The target is a glyoxylase-type hydrolase from Bacillales. The site is a stretch of β-sheet and its adjoining loops, with largely hydrophobic side chains in the middle, charged ones around the rim, and a strand whose backbone is open to pairing.

Target sequence: MLEQSLTIDLGNKLCVLEKINSTHTDDATIVYVPDEKVLFLGDCAYGTTTDSLFHYKQSLLEPMIKDIQKYDADHYLLGHESICDLPEMDLYWDELIAASKATTSVSLEEAMKCFEEQNSKEPNSNEQFFIKAFVNDRIIQSK

Starting binder sequence: SRVYDVRVRIDRDELRRMLEAGRFAAHDRAIRAARAIVREGLDDEEILRELAESAKVVVAFIERASGDDNIEPIDNDTRIRV

The binder is an 82-residue minibinder that lays its second and third helices across this surface and runs its second strand alongside the target's Thr7 and Asp9. All structures and effects described here come from computation, and none from experiment. Each mutant is made from, and compared with, the best design so far, which I call the working design.

The first mutant changes the binder's Ser66 to Arg, in helix 3, and the takeaway is that predicted binding improves. Serine only grazes the target's Glu36. Arginine forms salt bridges with the target's Glu36 and Asp74, hydrogen-bonds to the Glu36 backbone, and both rests against and hydrogen-bonds to His75. A long, positive side chain seems well matched to this acidic rim, and Arg66 enters the working design.

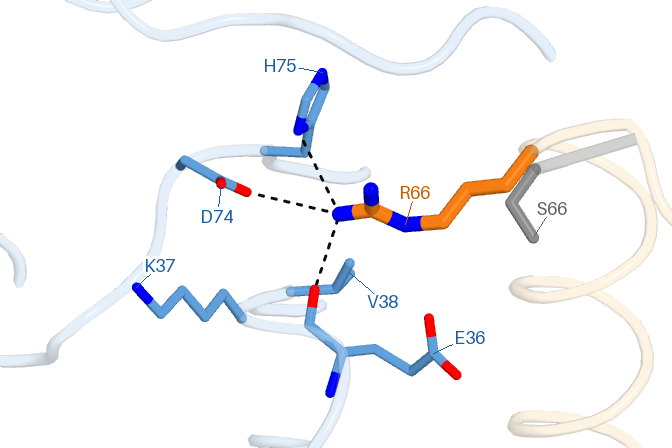
Ser66 to Arg, with the old side chain in gray, the new one in orange, and the target's Glu36, Lys37, Val38, Asp74 and His75 in blue. In every panel, a dashed line is a polar contact in that particular model; the text follows the consensus of the predictions, so the two can differ.

In the model, His27 to Phe, in helix 2, makes the binder less sticky toward the target. Either ring lies against the target's Phe40, but nearby packing shifts: the binder's Arg23 loses Phe40, and its Ile62 loses the target's Leu77. Histidine's smaller, polar ring may fit this spot better, so it stays.

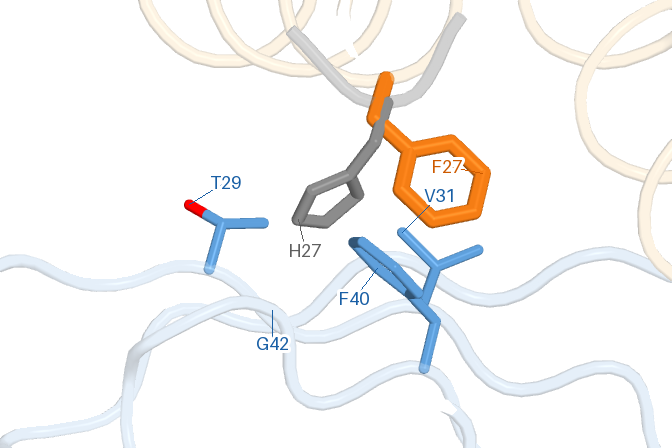
His27 to Phe, beside the target's Thr29, Val31, Phe40 and Gly42.

By the calculations, Phe24 to Ile, a turn earlier on the same helix, appears to be neutral. Both side chains sit against the target's Gly42 and Gly79. Glycines leave the backbone exposed, and a branched hydrocarbon apparently covers it about as well as a ring does. The working design keeps Phe24.

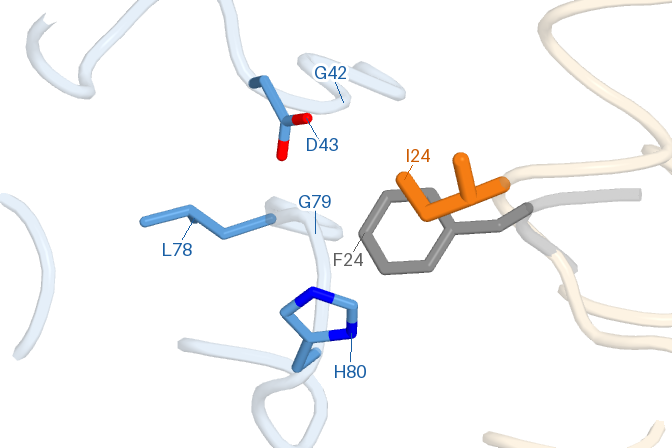
Phe24 to Ile, with the target's Gly42, Asp43, Leu78, Gly79 and His80.

For Val38 to Ser, further along the binder's helix 2, the upshot is that predicted binding holds steady. Valine leans on the target's Leu6, whereas serine just brushes Gln4. Meanwhile the binder's Val82 picks up a contact with Leu6, which may offset the loss. The replacement is not carried forward.

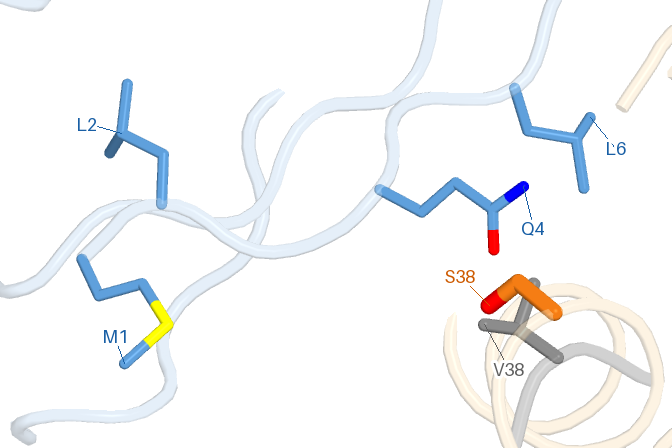
Val38 to Ser, near the target's Met1, Leu2, Gln4 and Leu6.

Ile80 to Ser, in strand 2, leaves the modelled binder far less sticky. Isoleucine nestles against the target's Leu6 and Ile8, beside the backbone pairing between the two proteins. The serine mutant cannot be placed reliably on the target, so its contacts are unknown. My reading is that a small, polar side chain removes hydrophobic support for that pairing.

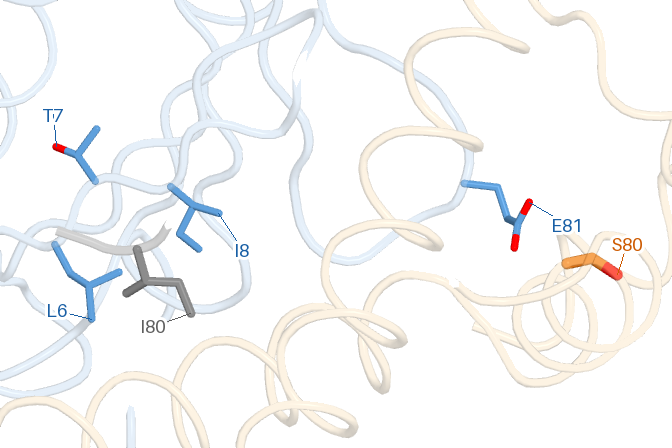
Ile80 to Ser, laid onto the working design's pose, with the target's Leu6, Thr7, Ile8 and Glu81.

According to the prediction, Thr78 to His, in the same strand, appears to compromise binding. Threonine rests on the target's Leu10, and with histidine the binding arrangement becomes uncertain. Threonine branches at its β-carbon, a shape that favors strands, so the bulkier ring may cost both local fit and strand stability. Thr78 stays.

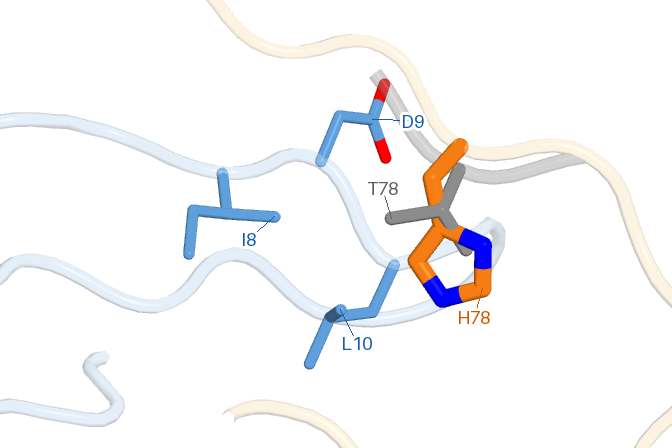
Thr78 to His, alongside the target's Ile8, Asp9 and Leu10.

Changing the binder's Arg66 to Pro makes computed binding deteriorate. Proline cannot supply arginine's salt bridges to the target's Glu36 and Asp74 or its hydrogen bond to His75, and it tends to disrupt helices. Either effect could matter, but there is no trustworthy model of this complex to tell them apart. Arg66 is retained.

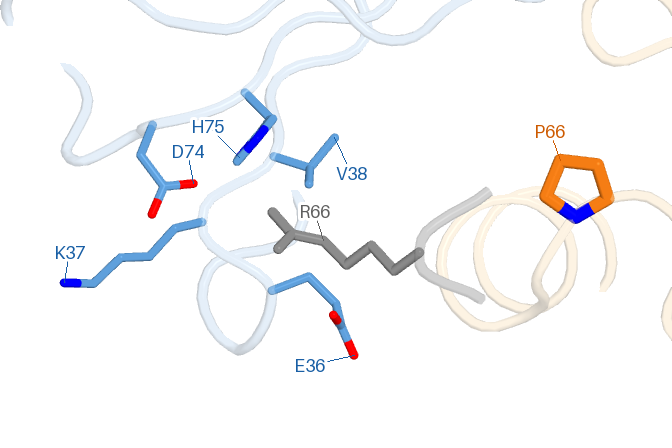
Arg66 to Pro, superimposed on the working design's pose, with the target's Glu36, Asp74 and His75 among the residues drawn.

As modelled, Ile31 to Arg, in helix 2, renders the binder far stickier. Isoleucine contacts the target's Thr29. Arginine keeps that packing and adds a salt bridge to the target's Asp27, although the binder's Arg35 gives up its hydrogen bond to that residue's backbone. Other contacts appear too, including the binder's Ile74 against the target's Leu10. The likely benefit is a complementary charge gained without sacrificing the packing, and Arg31 joins Arg66 in the working design.

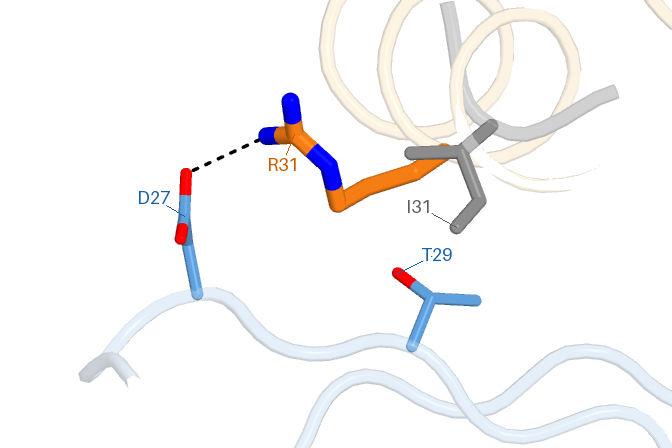
Ile31 to Arg, with the target's Asp27 and Thr29.

In the calculations, Ile80 to Val, back in strand 2, appears to weaken binding severely. Valine is only a methylene shorter and still touches the target's Ile8. At the target's Leu10, the binder's Ile74 drops away while its Lys56 gains contact. These changes do not readily explain so large an effect, though together with the serine result they suggest that isoleucine's full bulk matters. Ile80 remains.

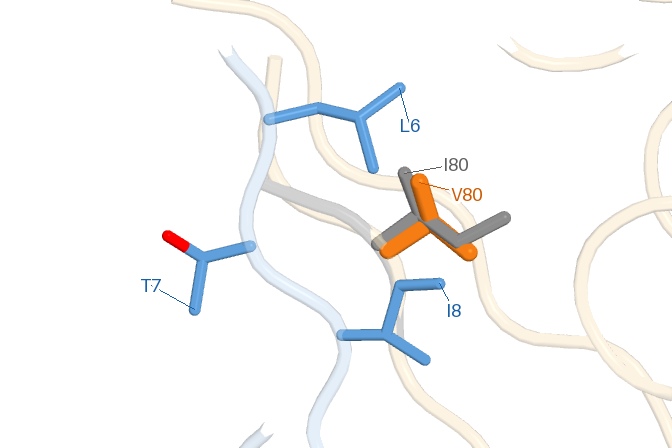
Ile80 to Val, against the target's Leu6, Thr7 and Ile8.

The verdict on the binder's Arg31 to Ala is that predicted binding falls. Alanine still reaches the target's Thr29, but the salt bridge to Asp27 is gone, as is one between the binder's Glu63 and the target's Lys13. Isoleucine, alanine and arginine all touch Thr29, which points to charge as arginine's advantage. The working design keeps it.

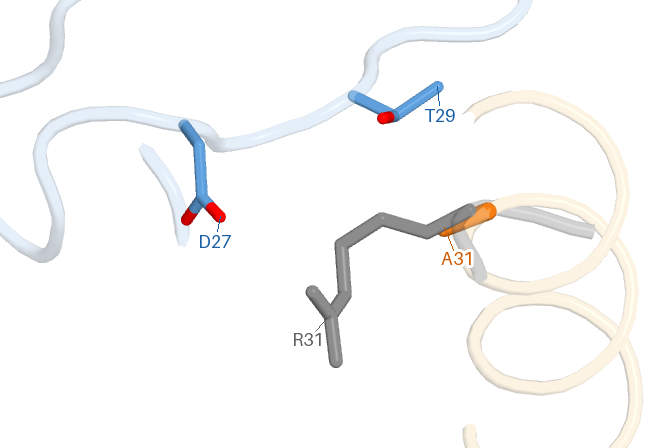
Arg31 to Ala, next to the target's Asp27 and Thr29.

Val82 to His, at the binder's C-terminus, gives a much weaker modelled grip on the target. Valine only skims the target's Ser5 and Leu6, and the mutant has no dependable placement, so the contacts leave the size of this loss unexplained. Perhaps valine helps the end of the strand hold its shape. It stays in place.

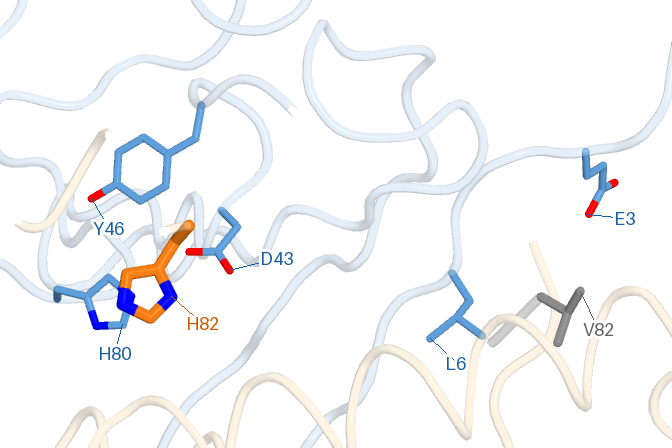
Val82 to His, laid onto the working design's pose, with the target's Glu3, Leu6, Asp43, Tyr46 and His80.

By prediction, Thr78 to Pro, in strand 2, appears to damage binding badly. Where threonine lies against the target's Leu10, no contacts can be assigned with confidence to proline. Proline lacks an amide hydrogen and constrains the backbone, so it plausibly disturbs the adjacent pairing of the binder's Arg79 with the target's Asp9. Threonine, which suits a strand better than either replacement tried, is kept.

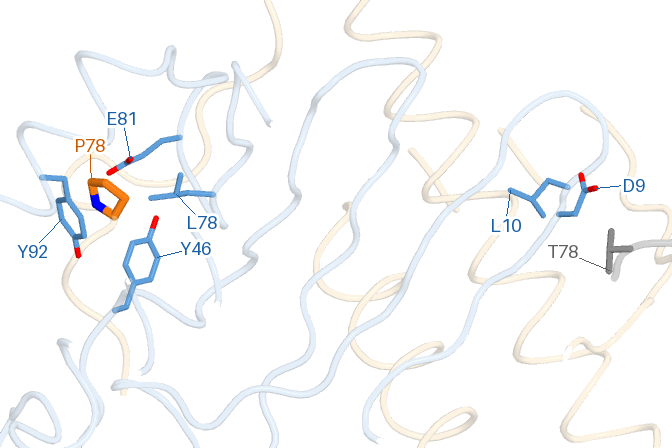
Thr78 to Pro, overlaid on the working design's pose, with target residues including Asp9 and Leu10.

For Ala52 to Arg, in the binder's helix 3, the result is that computed binding deteriorates sharply. Alanine makes only glancing contact with the target's Leu10, and the arginine mutant settles into no convincing arrangement. There may be too little room for a long, charged side chain, either at the interface or within the binder, but the contacts cannot establish that. Ala52 stays.

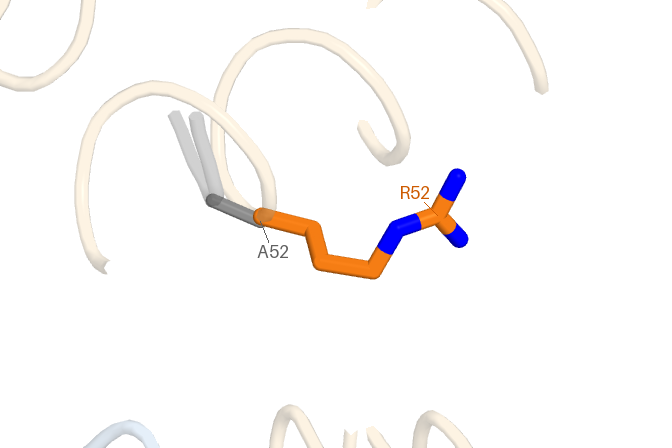
Ala52 to Arg, with no target residue near enough to be drawn.

In the model, Val58 to Leu, also in helix 3, makes the binder stickier. Both residues lie on the target's Val31 and Phe40, and the longer leucine probably fills this hydrophobic patch more fully. Its surroundings adjust: the binder's His27 gains the target's Leu41 and Gly42, its Ala55 gains Ile8, and its Val59 leaves Leu10 and Cys15. Leu58 is carried forward with both arginines.

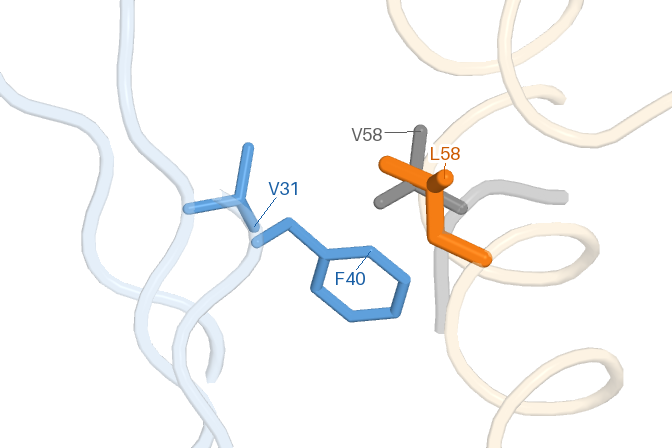
Val58 to Leu, over the target's Val31 and Phe40.

Going by the calculations, Arg23 to Pro, in helix 2, appears to impair binding. Arginine stretches across the target's Phe40, Leu77 and Glu81 and hydrogen-bonds to the backbone of Leu78. Proline retains only the Leu77 contact. Losing that reach and the hydrogen bond is a reasonable explanation, and Arg23 is kept.

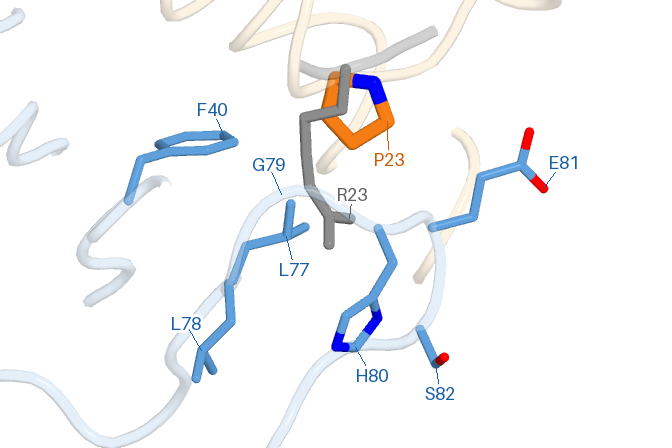
Arg23 to Pro, with the target's Phe40 and the stretch from Leu77 to Ser82.

The takeaway for Arg79 to Phe, in the binder's strand 2, is that predicted binding declines. The backbone hydrogen bond to the target's Asp9 survives, but the binder's Ala55, Ile74 and Asn76 lose their respective contacts with the target's Ile8, Leu10 and Gly11. A positive charge may also be preferable near Asp9, although no salt bridge is seen. Arg79 remains.

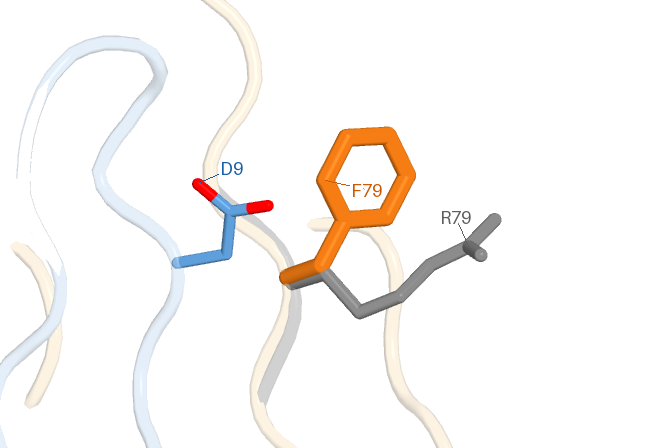
Arg79 to Phe, opposite the target's Asp9.

Asn76 to Tyr, in the loop leading into strand 2, leaves the modelled binder less sticky. Asparagine tucks against the target's Gly11, whereas tyrosine scarcely reaches Leu10, and the binder's nearby Ile74 also loses its hold on Leu10. The large ring seems a poor fit where these loops meet, so the working design is unchanged.

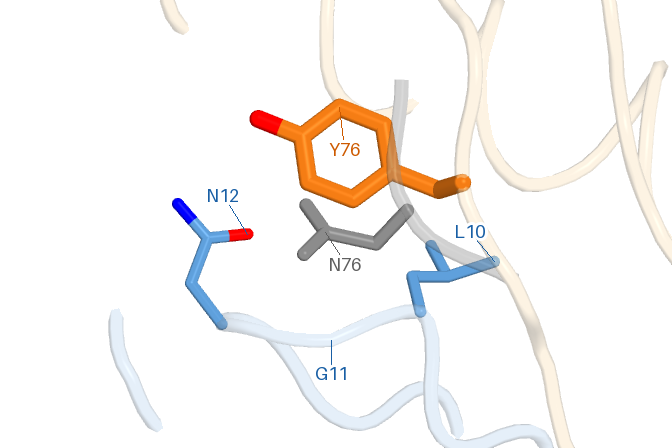
Asn76 to Tyr, by the target's Leu10, Gly11 and Asn12.

The best design of the series combines Ser66 to Arg, Ile31 to Arg and Val58 to Leu. It is predicted to bind far better than the starting binder, and its interface is modelled with confidence.

Its sequence is: SRVYDVRVRIDRDELRRMLEAGRFAAHDRARRAARAIVREGLDDEEILRELAESAKVLVAFIERARGDDNIEPIDNDTRIRV

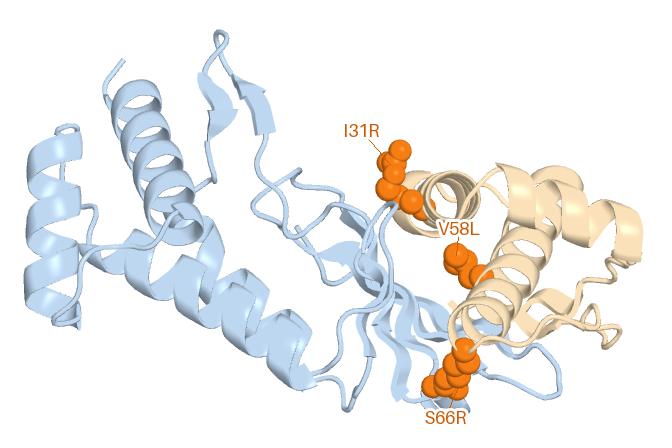
The whole final complex, with the target in pale blue, the binder in pale orange, and the side chains that differ from the start as orange spheres.

Taken together, the predictions favor a binder that covers the hydrophobic middle of this site and reaches its acidic rim with long, positive side chains. On the rim, arginine at binder position 31 pairs with the target's Asp27 while still resting on Thr29, and arginine at 66 engages the target's Glu36. In the middle, leucine is preferred to valine at 58, over the target's Val31 and Phe40. The binder's Arg23 and His27 gather around that same Phe40 and fare better than proline and phenylalanine, respectively. There is some latitude at binder positions 24 and 38, where isoleucine and serine, in that order, make little predicted difference.

The predictions also favor an intact binder strand, paired through the backbones of Arg79 and Arg81 with the target's Asp9 and Thr7. It does best with β-branched side chains at alternate positions: threonine at 78, valine at 82, and isoleucine at 80, where even valine falls well short against the target's Ile8. The things to avoid in the binder are proline at 23, 66 or 78, a smaller residue at 80, histidine at 78 or 82, arginine in place of the small Ala52, and large aromatic rings at 76 or 79.